Reshaping a minibinder for a bacterial DUF4142 protein

The surface this binder covers is mostly helical, with leucines and isoleucines set among many acidic side chains and a few basic ones. It belongs to a bacterial DUF4142 domain-containing protein, and the sequence shown may be just one domain of it. The binder is a 73-residue minibinder that meets it with two helices and a loop near its N-terminus.

Target sequence: MRMRSMLLVITLLRAFGPPTVAAQEPDDYLTSKEIEQMKDAQRIDLRVKVLMKIAERRLQVLEQTTGSPSKKEEEAWGPLPKGAPEELLRHYIKAIDETILNIEDAHSQDPENEFLHPALKTFREATDRYLSRLKALKEKLTSAEAQEMLERAIEATELANADAREGEARFAKPKKK

Starting binder: MEPPGGLFVMDIELYLARIRYRRAMEEYKAAVAAGASEEEVERLYEEMKRAREEYERAIEKARKEFAARRGPY

All structures and binding effects here are computed predictions, with nothing measured. A script picks the substitutions, and each variant is built from and compared with the current lead, initially the starting binder.

Q: In the binder's first helix, Lys29 forms a salt bridge with target Glu25, and both it and Val32 touch target Ala23. What does changing Lys29 to Glu and Val32 to Lys do to binding?

A: Predicted binding weakens sharply, and the variant cannot be placed reliably on the target. Turning an attraction to Glu25 into a repulsion may contribute. The starting binder stays.

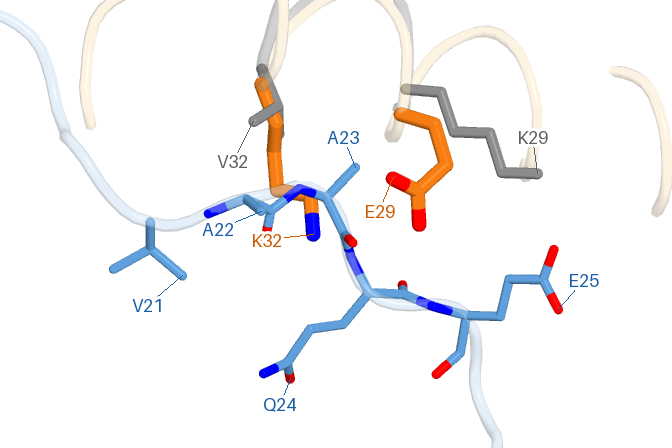
Lys29 to Glu and Val32 to Lys, overlaid on the earlier pose near target Ala23 and Glu25, with old side chains gray, new ones orange and target residues blue. Throughout, dashed lines are the polar contacts of just the one model drawn; the text goes by what most predictions agree on, which may be fewer bonds.

Q: In the binder's second helix, Arg52 rests against target Pro26 near Lys94, while Glu56 pairs with Lys94 and lies close to Asp97. Is complex formation favoured or disfavoured by Arg52 to Met with Glu56 to Lys?

A: Strongly disfavoured in the prediction, which finds no dependable binding position. Lys56 might suit Asp97, but it would also face the positive Lys94, a possible cause of the drop.

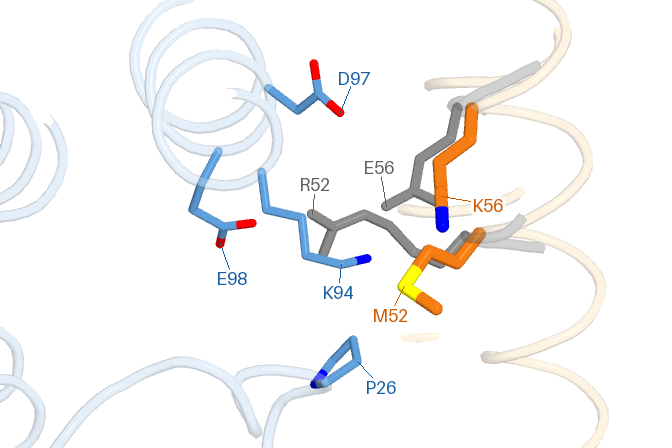
Arg52 to Met and Glu56 to Lys, overlaid on the earlier pose near target Pro26, Lys94 and Asp97.

Q: Binder loop residue Leu7 nestles against target His107, Leu120 and Phe171. Arg18, in the first helix, touches target Leu101 and forms a salt bridge with Glu104. Would Leu7 to Met with Arg18 to Lys make a stronger or weaker candidate?

A: Much weaker, the prediction suggests, with the binder's placement unresolved. Both substitutions keep their chemical class, so shape may matter: flexible methionine may fill this nonpolar patch less well than branched leucine.

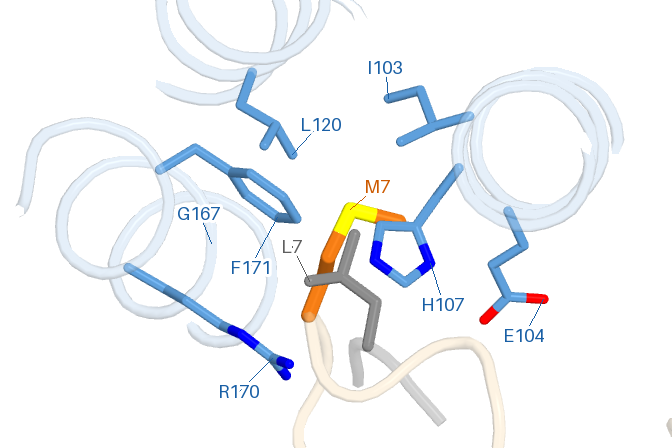
Leu7 to Met among target His107, Leu120 and Phe171.

Q: Binder Tyr28, in the first helix, lies against target Ala23 and Gln24 and hydrogen bonds to the Gln24 backbone. Terminal Tyr73 grazes target Lys135 and Glu158. How do Tyr28 to Val and Tyr73 to Arg affect binding?

A: Predicted binding weakens. Val28 makes no lasting contact, and Arg73 sits near the like-charged Lys135. The binder shifts, its Tyr21 leaving target Pro26 and its Lys29 leaving Ala23 and Glu25. Lost packing and added repulsion could both contribute.

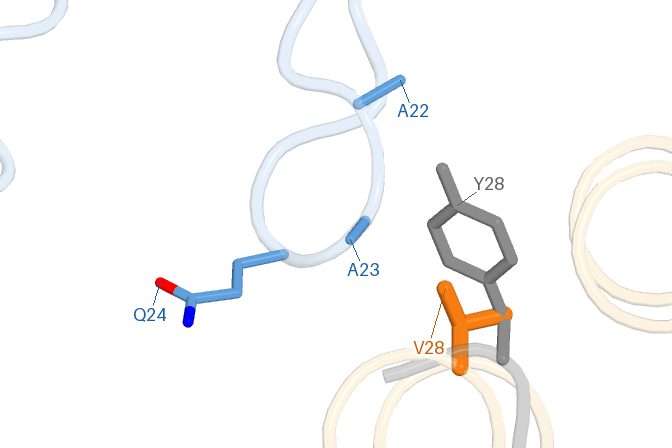
Tyr28 to Val beside target Ala22, Ala23 and Gln24.

Q: Binder Arg18 and Tyr21 both cover target Leu101, with Arg18 also reaching Glu104 and Tyr21 reaching Pro26. Do Arg18 to His and Tyr21 to Asn favour the complex?

A: They heavily disfavour it in the model, and no trustworthy arrangement emerges. Trading a broad aromatic ring for small, polar asparagine may leave Leu101 poorly covered, though the histidine's share is unknown.

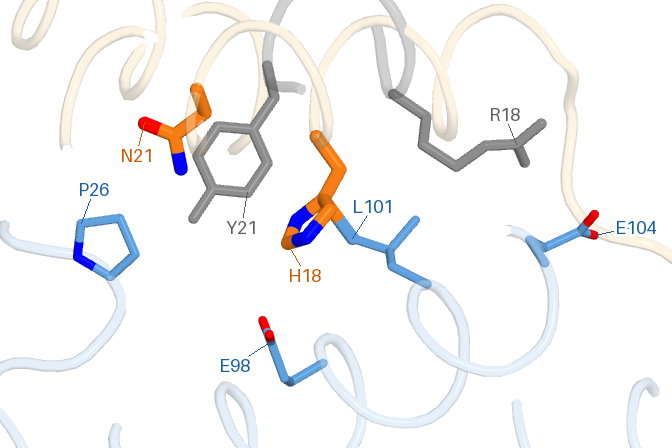
Arg18 to His and Tyr21 to Asn near target Pro26, Leu101 and Glu104.

Q: Binder Val9, in the loop, and Ala62, in the second helix, both brush target Leu159, and Val9 also brushes Asp163. Is the candidate stronger or weaker with Val9 to Ser and Ala62 to Asp?

A: Far weaker by prediction, with no reliable docking. Such light contacts hardly explain this, although putting polar groups beside a leucine on an acidic helix could be costly.

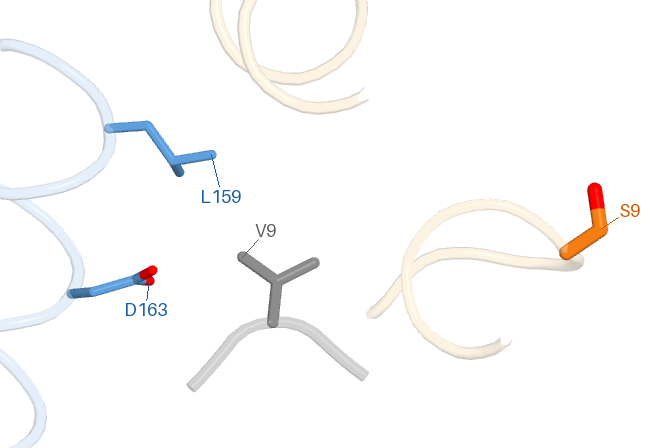
Val9 to Ser, overlaid on the earlier pose near target Leu159 and Asp163.

Q: Binder Tyr21 and Arg52 meet target Pro26 from different helices, and Tyr21 also touches Leu101. What happens to binding with Tyr21 to Gln and Arg52 to Leu?

A: It is predicted to fall steeply, leaving the binder's position uncertain. Each site has now been changed in another losing pair, which hints that the original side chains fit well without showing which matters more.

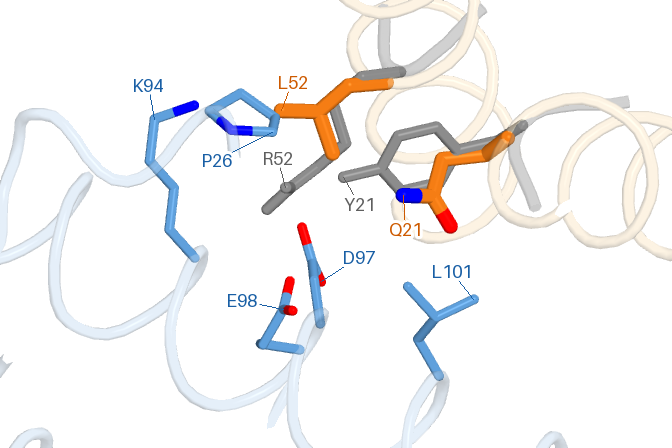
Arg52 to Leu and Tyr21 to Gln, overlaid on the earlier pose near target Pro26, Lys94 and Leu101.

Q: Binder Ser37, between the helices, has no regular target contact. Arg63, in the second helix, pairs with target Asp97 and lies along Glu155, Ala156 and Leu159. Is the complex favoured or disfavoured by Ser37 to Met with Arg63 to Tyr?

A: Strongly disfavoured, as modelled, with no credible placement. Position 63 is the likelier cause: arginine offers both a long chain for packing and a positive tip, and tyrosine cannot replace that charge.

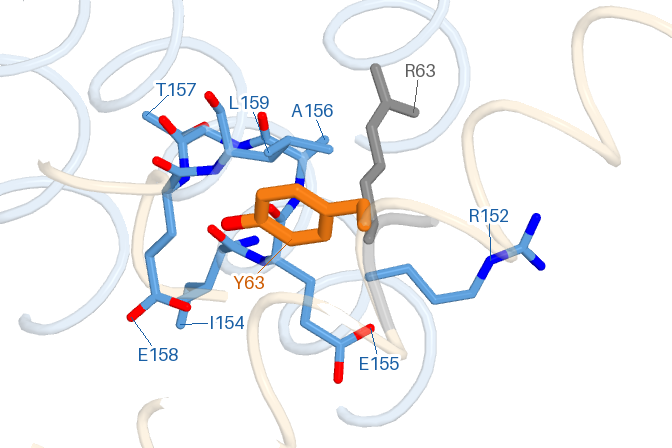
Arg63 to Tyr, overlaid on the earlier pose near target Glu155, Ala156 and Leu159.

Q: Binder Tyr28 contacts target Ala23 and Gln24, and Lys64, in the second helix, forms a salt bridge with target Glu155. Would Tyr28 to Leu with Lys64 to Asp be a stronger or weaker candidate?

A: Much weaker, it seems from a prediction that fails to seat the binder. Leucine cannot make the tyrosine's side-chain hydrogen bond, and Asp64 would probably repel Glu155. The starting binder remains the current lead.

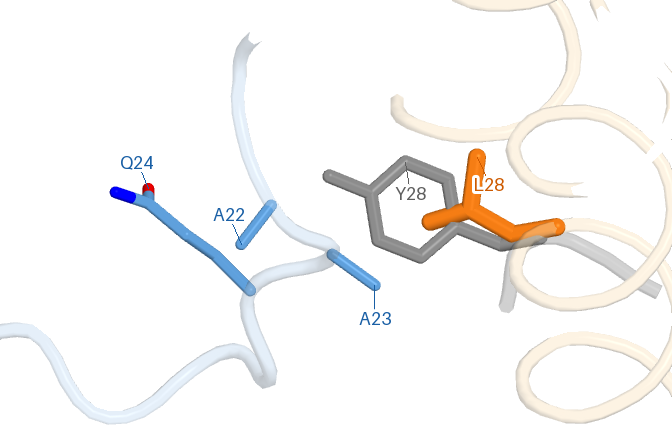
Tyr28 to Leu, overlaid on the earlier pose near target Ala23 and Gln24.

Q: Binder Leu7 touches target His107, Leu120 and Phe171, while Phe8 sits among Ile100, Ile103, Glu104, Leu120 and Asp163. Both hydrogen bond to Glu104 through the backbone. What do Leu7 to Met and Phe8 to Met do to binding?

A: They greatly weaken predicted binding, and the complex is left ill defined. Methionines could keep those backbone bonds, so poorer side-chain fit is the more plausible explanation.

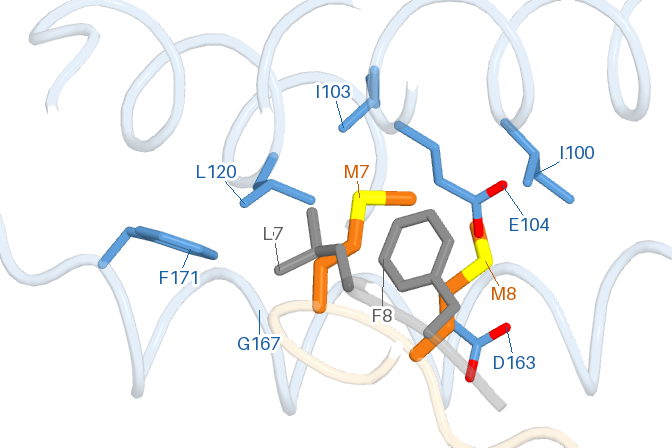
Leu7 to Met and Phe8 to Met among target Ile100, Ile103, Leu120 and Phe171.

Q: Binder Arg18 touches target Leu101 and pairs with Glu104, while Glu60, in the second helix, pairs with target Arg152. Is complex formation favoured or disfavoured by Arg18 to Thr with Glu60 to Gln?

A: Favoured in the prediction, and this variant becomes the current lead. Both salt bridges disappear: Thr18 only skims Leu101, and Gln60 skims Arg152. Binder Tyr55 gains packing against target Asp97 and Leu101, and binder Glu26 approaches the like-charged Asp105. Meanwhile, binder Tyr21, Tyr28 and Lys29 let go of target Pro26, Ala23 and Glu25, respectively. The contacts offer no clear explanation, but these bridges appear dispensable, perhaps because exposed charges are already well satisfied by water.

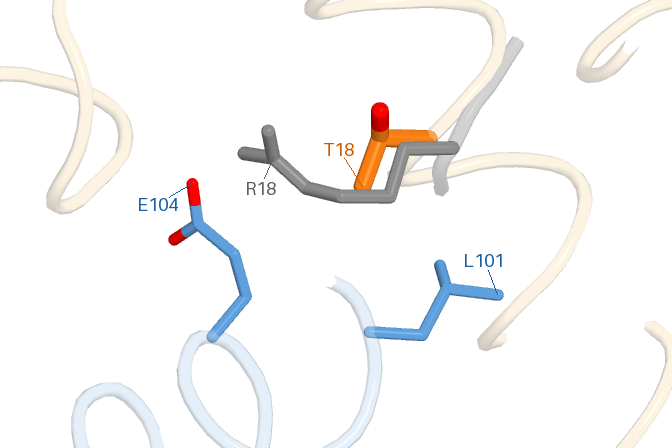
Arg18 to Thr beside target Leu101 and Glu104.

Q: Binder Thr18 now just reaches target Leu101, and Lys49, in the second helix, has no consistent target contact. Would Thr18 to Tyr with Lys49 to Arg make a stronger or weaker candidate?

A: Stronger, by prediction, so it takes over as the current lead, keeping Gln60. Tyr18 lies against Leu101 and Glu104, and Arg49 grazes target Gln24. As the binder shifts, its Glu56 regains a salt bridge with target Lys94 and its Tyr55 loses packing against Asp97. The ring plausibly covers surface that threonine left open, though the gain belongs to the pair.

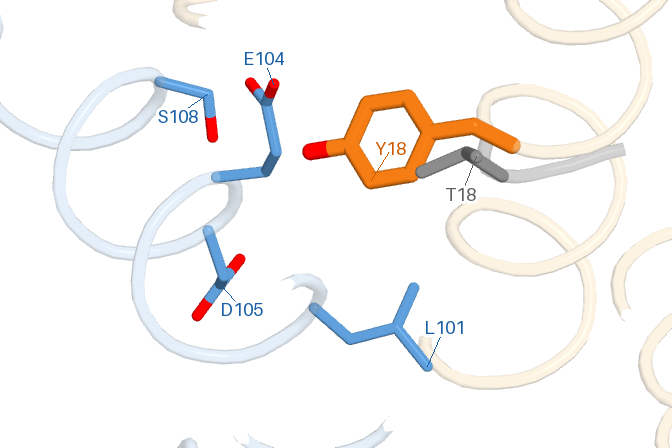
Thr18 to Tyr near target Leu101, Glu104, Asp105 and Ser108.

Q: Binder Val9 now brushes target Asp163 and Glu166, and Glu26, in the first helix, sits near the like-charged target Asp105. How does binding respond to Val9 to Phe with Glu26 to Asp?

A: The prediction weakens. Neither new residue holds a contact, and the binder moves, bringing its Phe8 against target Phe123. Easing the charge conflict is not enough, possibly because the bulky Phe9 unsettles the loop. The current lead stands.

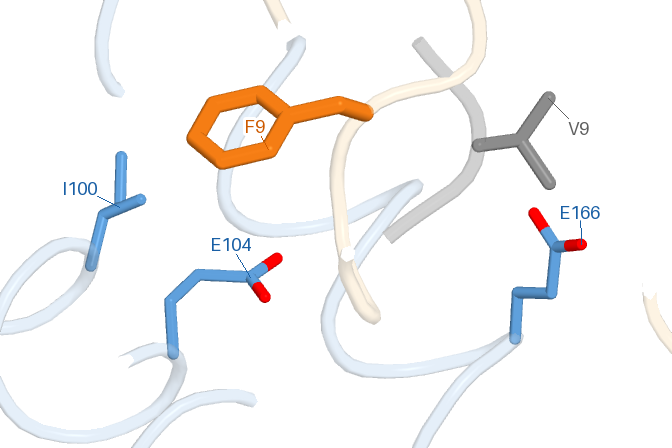
Val9 to Phe near target Ile100, Glu104 and Glu166.

Q: Binder Arg49 lightly touches target Gln24, as Tyr73 does Lys135 and Glu158. Do Arg49 to Asn and Tyr73 to Thr favour or disfavour the complex?

A: They strongly disfavour the predicted complex. Neither shorter side chain keeps hold of the target, and the binder repositions. Its Phe8 meets target Phe123 and its Glu26 leaves Asp105, but its Arg52 loses a salt bridge with target Glu98. That rearrangement may matter more than the faint contacts removed.

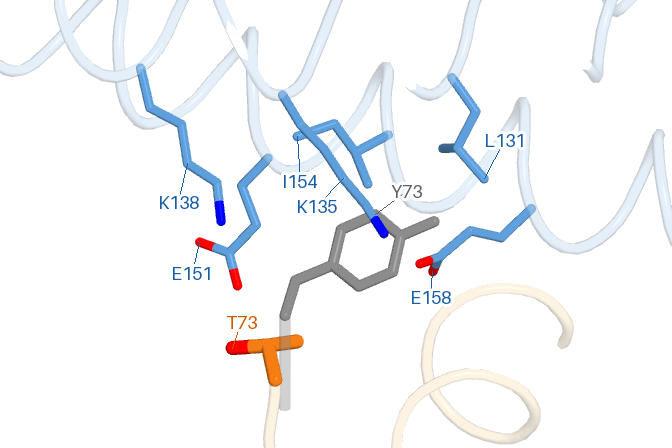
Tyr73 to Thr near target Lys135 and Glu158.

Q: In the current lead, binder Val32 has no stable target contact, and Arg52 pairs with target Glu98. Is Val32 to Leu with Arg52 to Lys a stronger or weaker candidate?

A: Far weaker in the calculation, with no convincing bound position. Lysine preserves the charge, so arginine's reach and broad hydrogen-bonding tip may count, although an effect of Leu32 cannot be excluded.

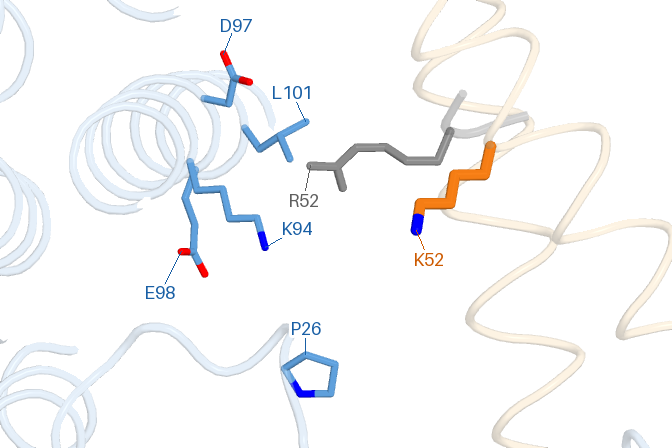
Arg52 to Lys near target Lys94, Asp97 and Glu98.

Q: Binder Ile59, in the second helix, skims target Asp97 and Ile100. Arg63 still bridges to Asp97 and lines Glu155, Ala156 and Leu159. What do Ile59 to Leu and Arg63 to Tyr do to binding?

A: Expected binding drops sharply, and the placement becomes unreliable. Tyr63 has now fared badly with different partners, strengthening the inference that Asp97 needs a positive neighbour here.

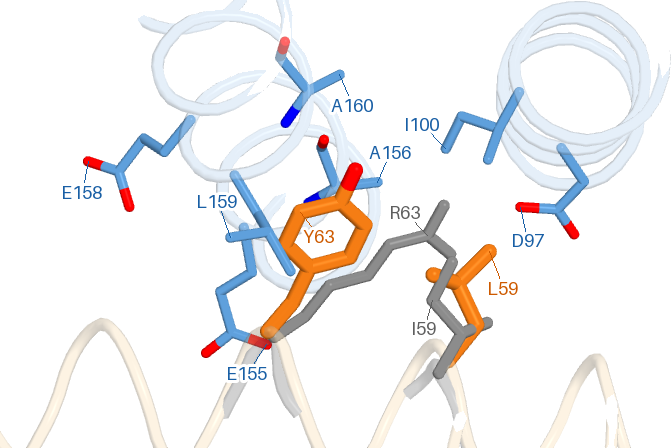
Arg63 to Tyr and Ile59 to Leu, overlaid on the earlier pose near target Asp97, Ile100 and Leu159.

Q: Binder Lys29 now rests against target Met6, and Ala67, in the second helix, grazes target Glu155 and Glu158. Is the complex favoured or disfavoured by Lys29 to Ala with Ala67 to Leu?

A: Heavily disfavoured, according to a prediction with no settled arrangement. Alanine would give up the packing of lysine's long chain, while leucine may crowd the glutamates.

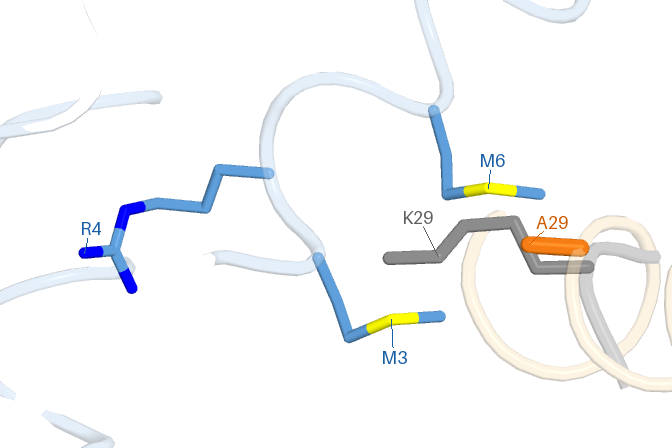
Lys29 to Ala, overlaid on the earlier pose near target Met3, Arg4 and Met6.

Q: Binder Leu7 now sits among target Ile103, His107, Leu120 and Phe171, with backbone hydrogen bonds to Glu104 and Arg170. Tyr21 touches target Leu101. Would Leu7 to Gln with Tyr21 to Phe be a stronger or weaker candidate?

A: Much weaker, as predicted, and the binder finds no clear seat. Phenylalanine keeps the ring at position 21, so suspicion falls on polar glutamine entering a largely nonpolar patch. The current lead is unchanged.

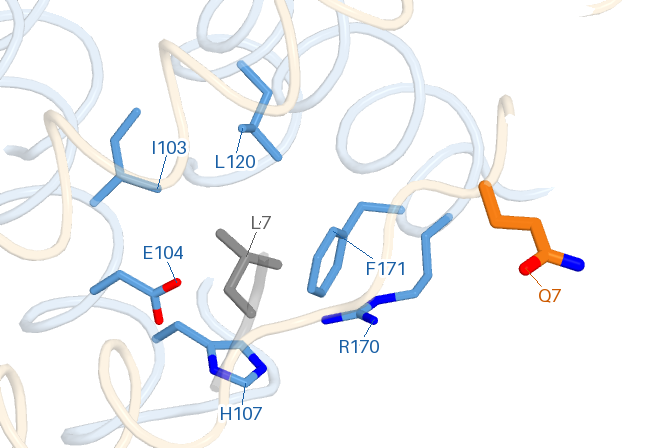
Leu7 to Gln among target Ile103, His107, Leu120 and Phe171.

The best design overall carries Arg18 to Tyr, Lys49 to Arg and Glu60 to Gln. It is predicted to bind far better than the starting binder, with a confidently modelled interface.

Final binder: MEPPGGLFVMDIELYLAYIRYRRAMEEYKAAVAAGASEEEVERLYEEMRRAREEYERAIQKARKEFAARRGPY

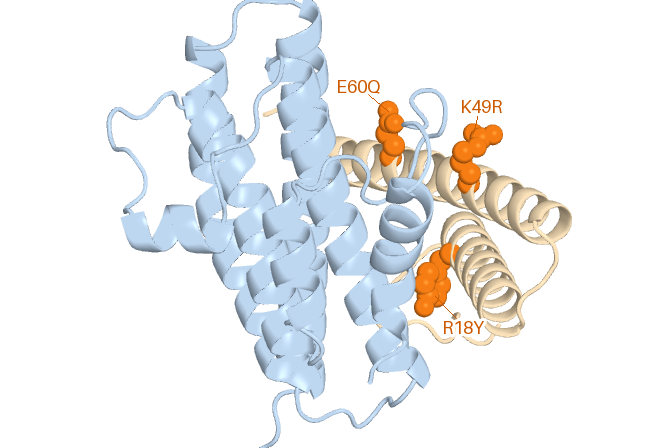
The final complex, with the target pale blue, the binder pale orange and the side chains that differ from the start shown as orange spheres.

So what does this target want? Substitutions always came in pairs, so each assignment is an inference. The predictions favour a snug hydrophobic loop, with binder Leu7 and Phe8 filling the patch around target Ile100, Ile103, Leu120 and Phe171 while their backbone bonds to Glu104. They also favour aromatic cover over target Leu101 from binder Tyr18, Tyr21 and Tyr55. Untested but present in the final interface are binder Phe66 against target Leu159, Tyr45 against Arg14 and Glu25, and Arg22 bonding to Ser108.

Among charged positions, the predictions favour keeping binder Arg63 for target Asp97, Arg52 for Glu98 and Glu56 for Lys94, along with Lys29 against Met6. Neutral side chains serve at binder positions 18 and 60, so not every salt bridge needs saving. The changes to avoid are flexible or polar replacements at Leu7 and Phe8, loss of the ring at 21, replacement of Arg52 or Arg63, and charge reversals at existing salt bridges.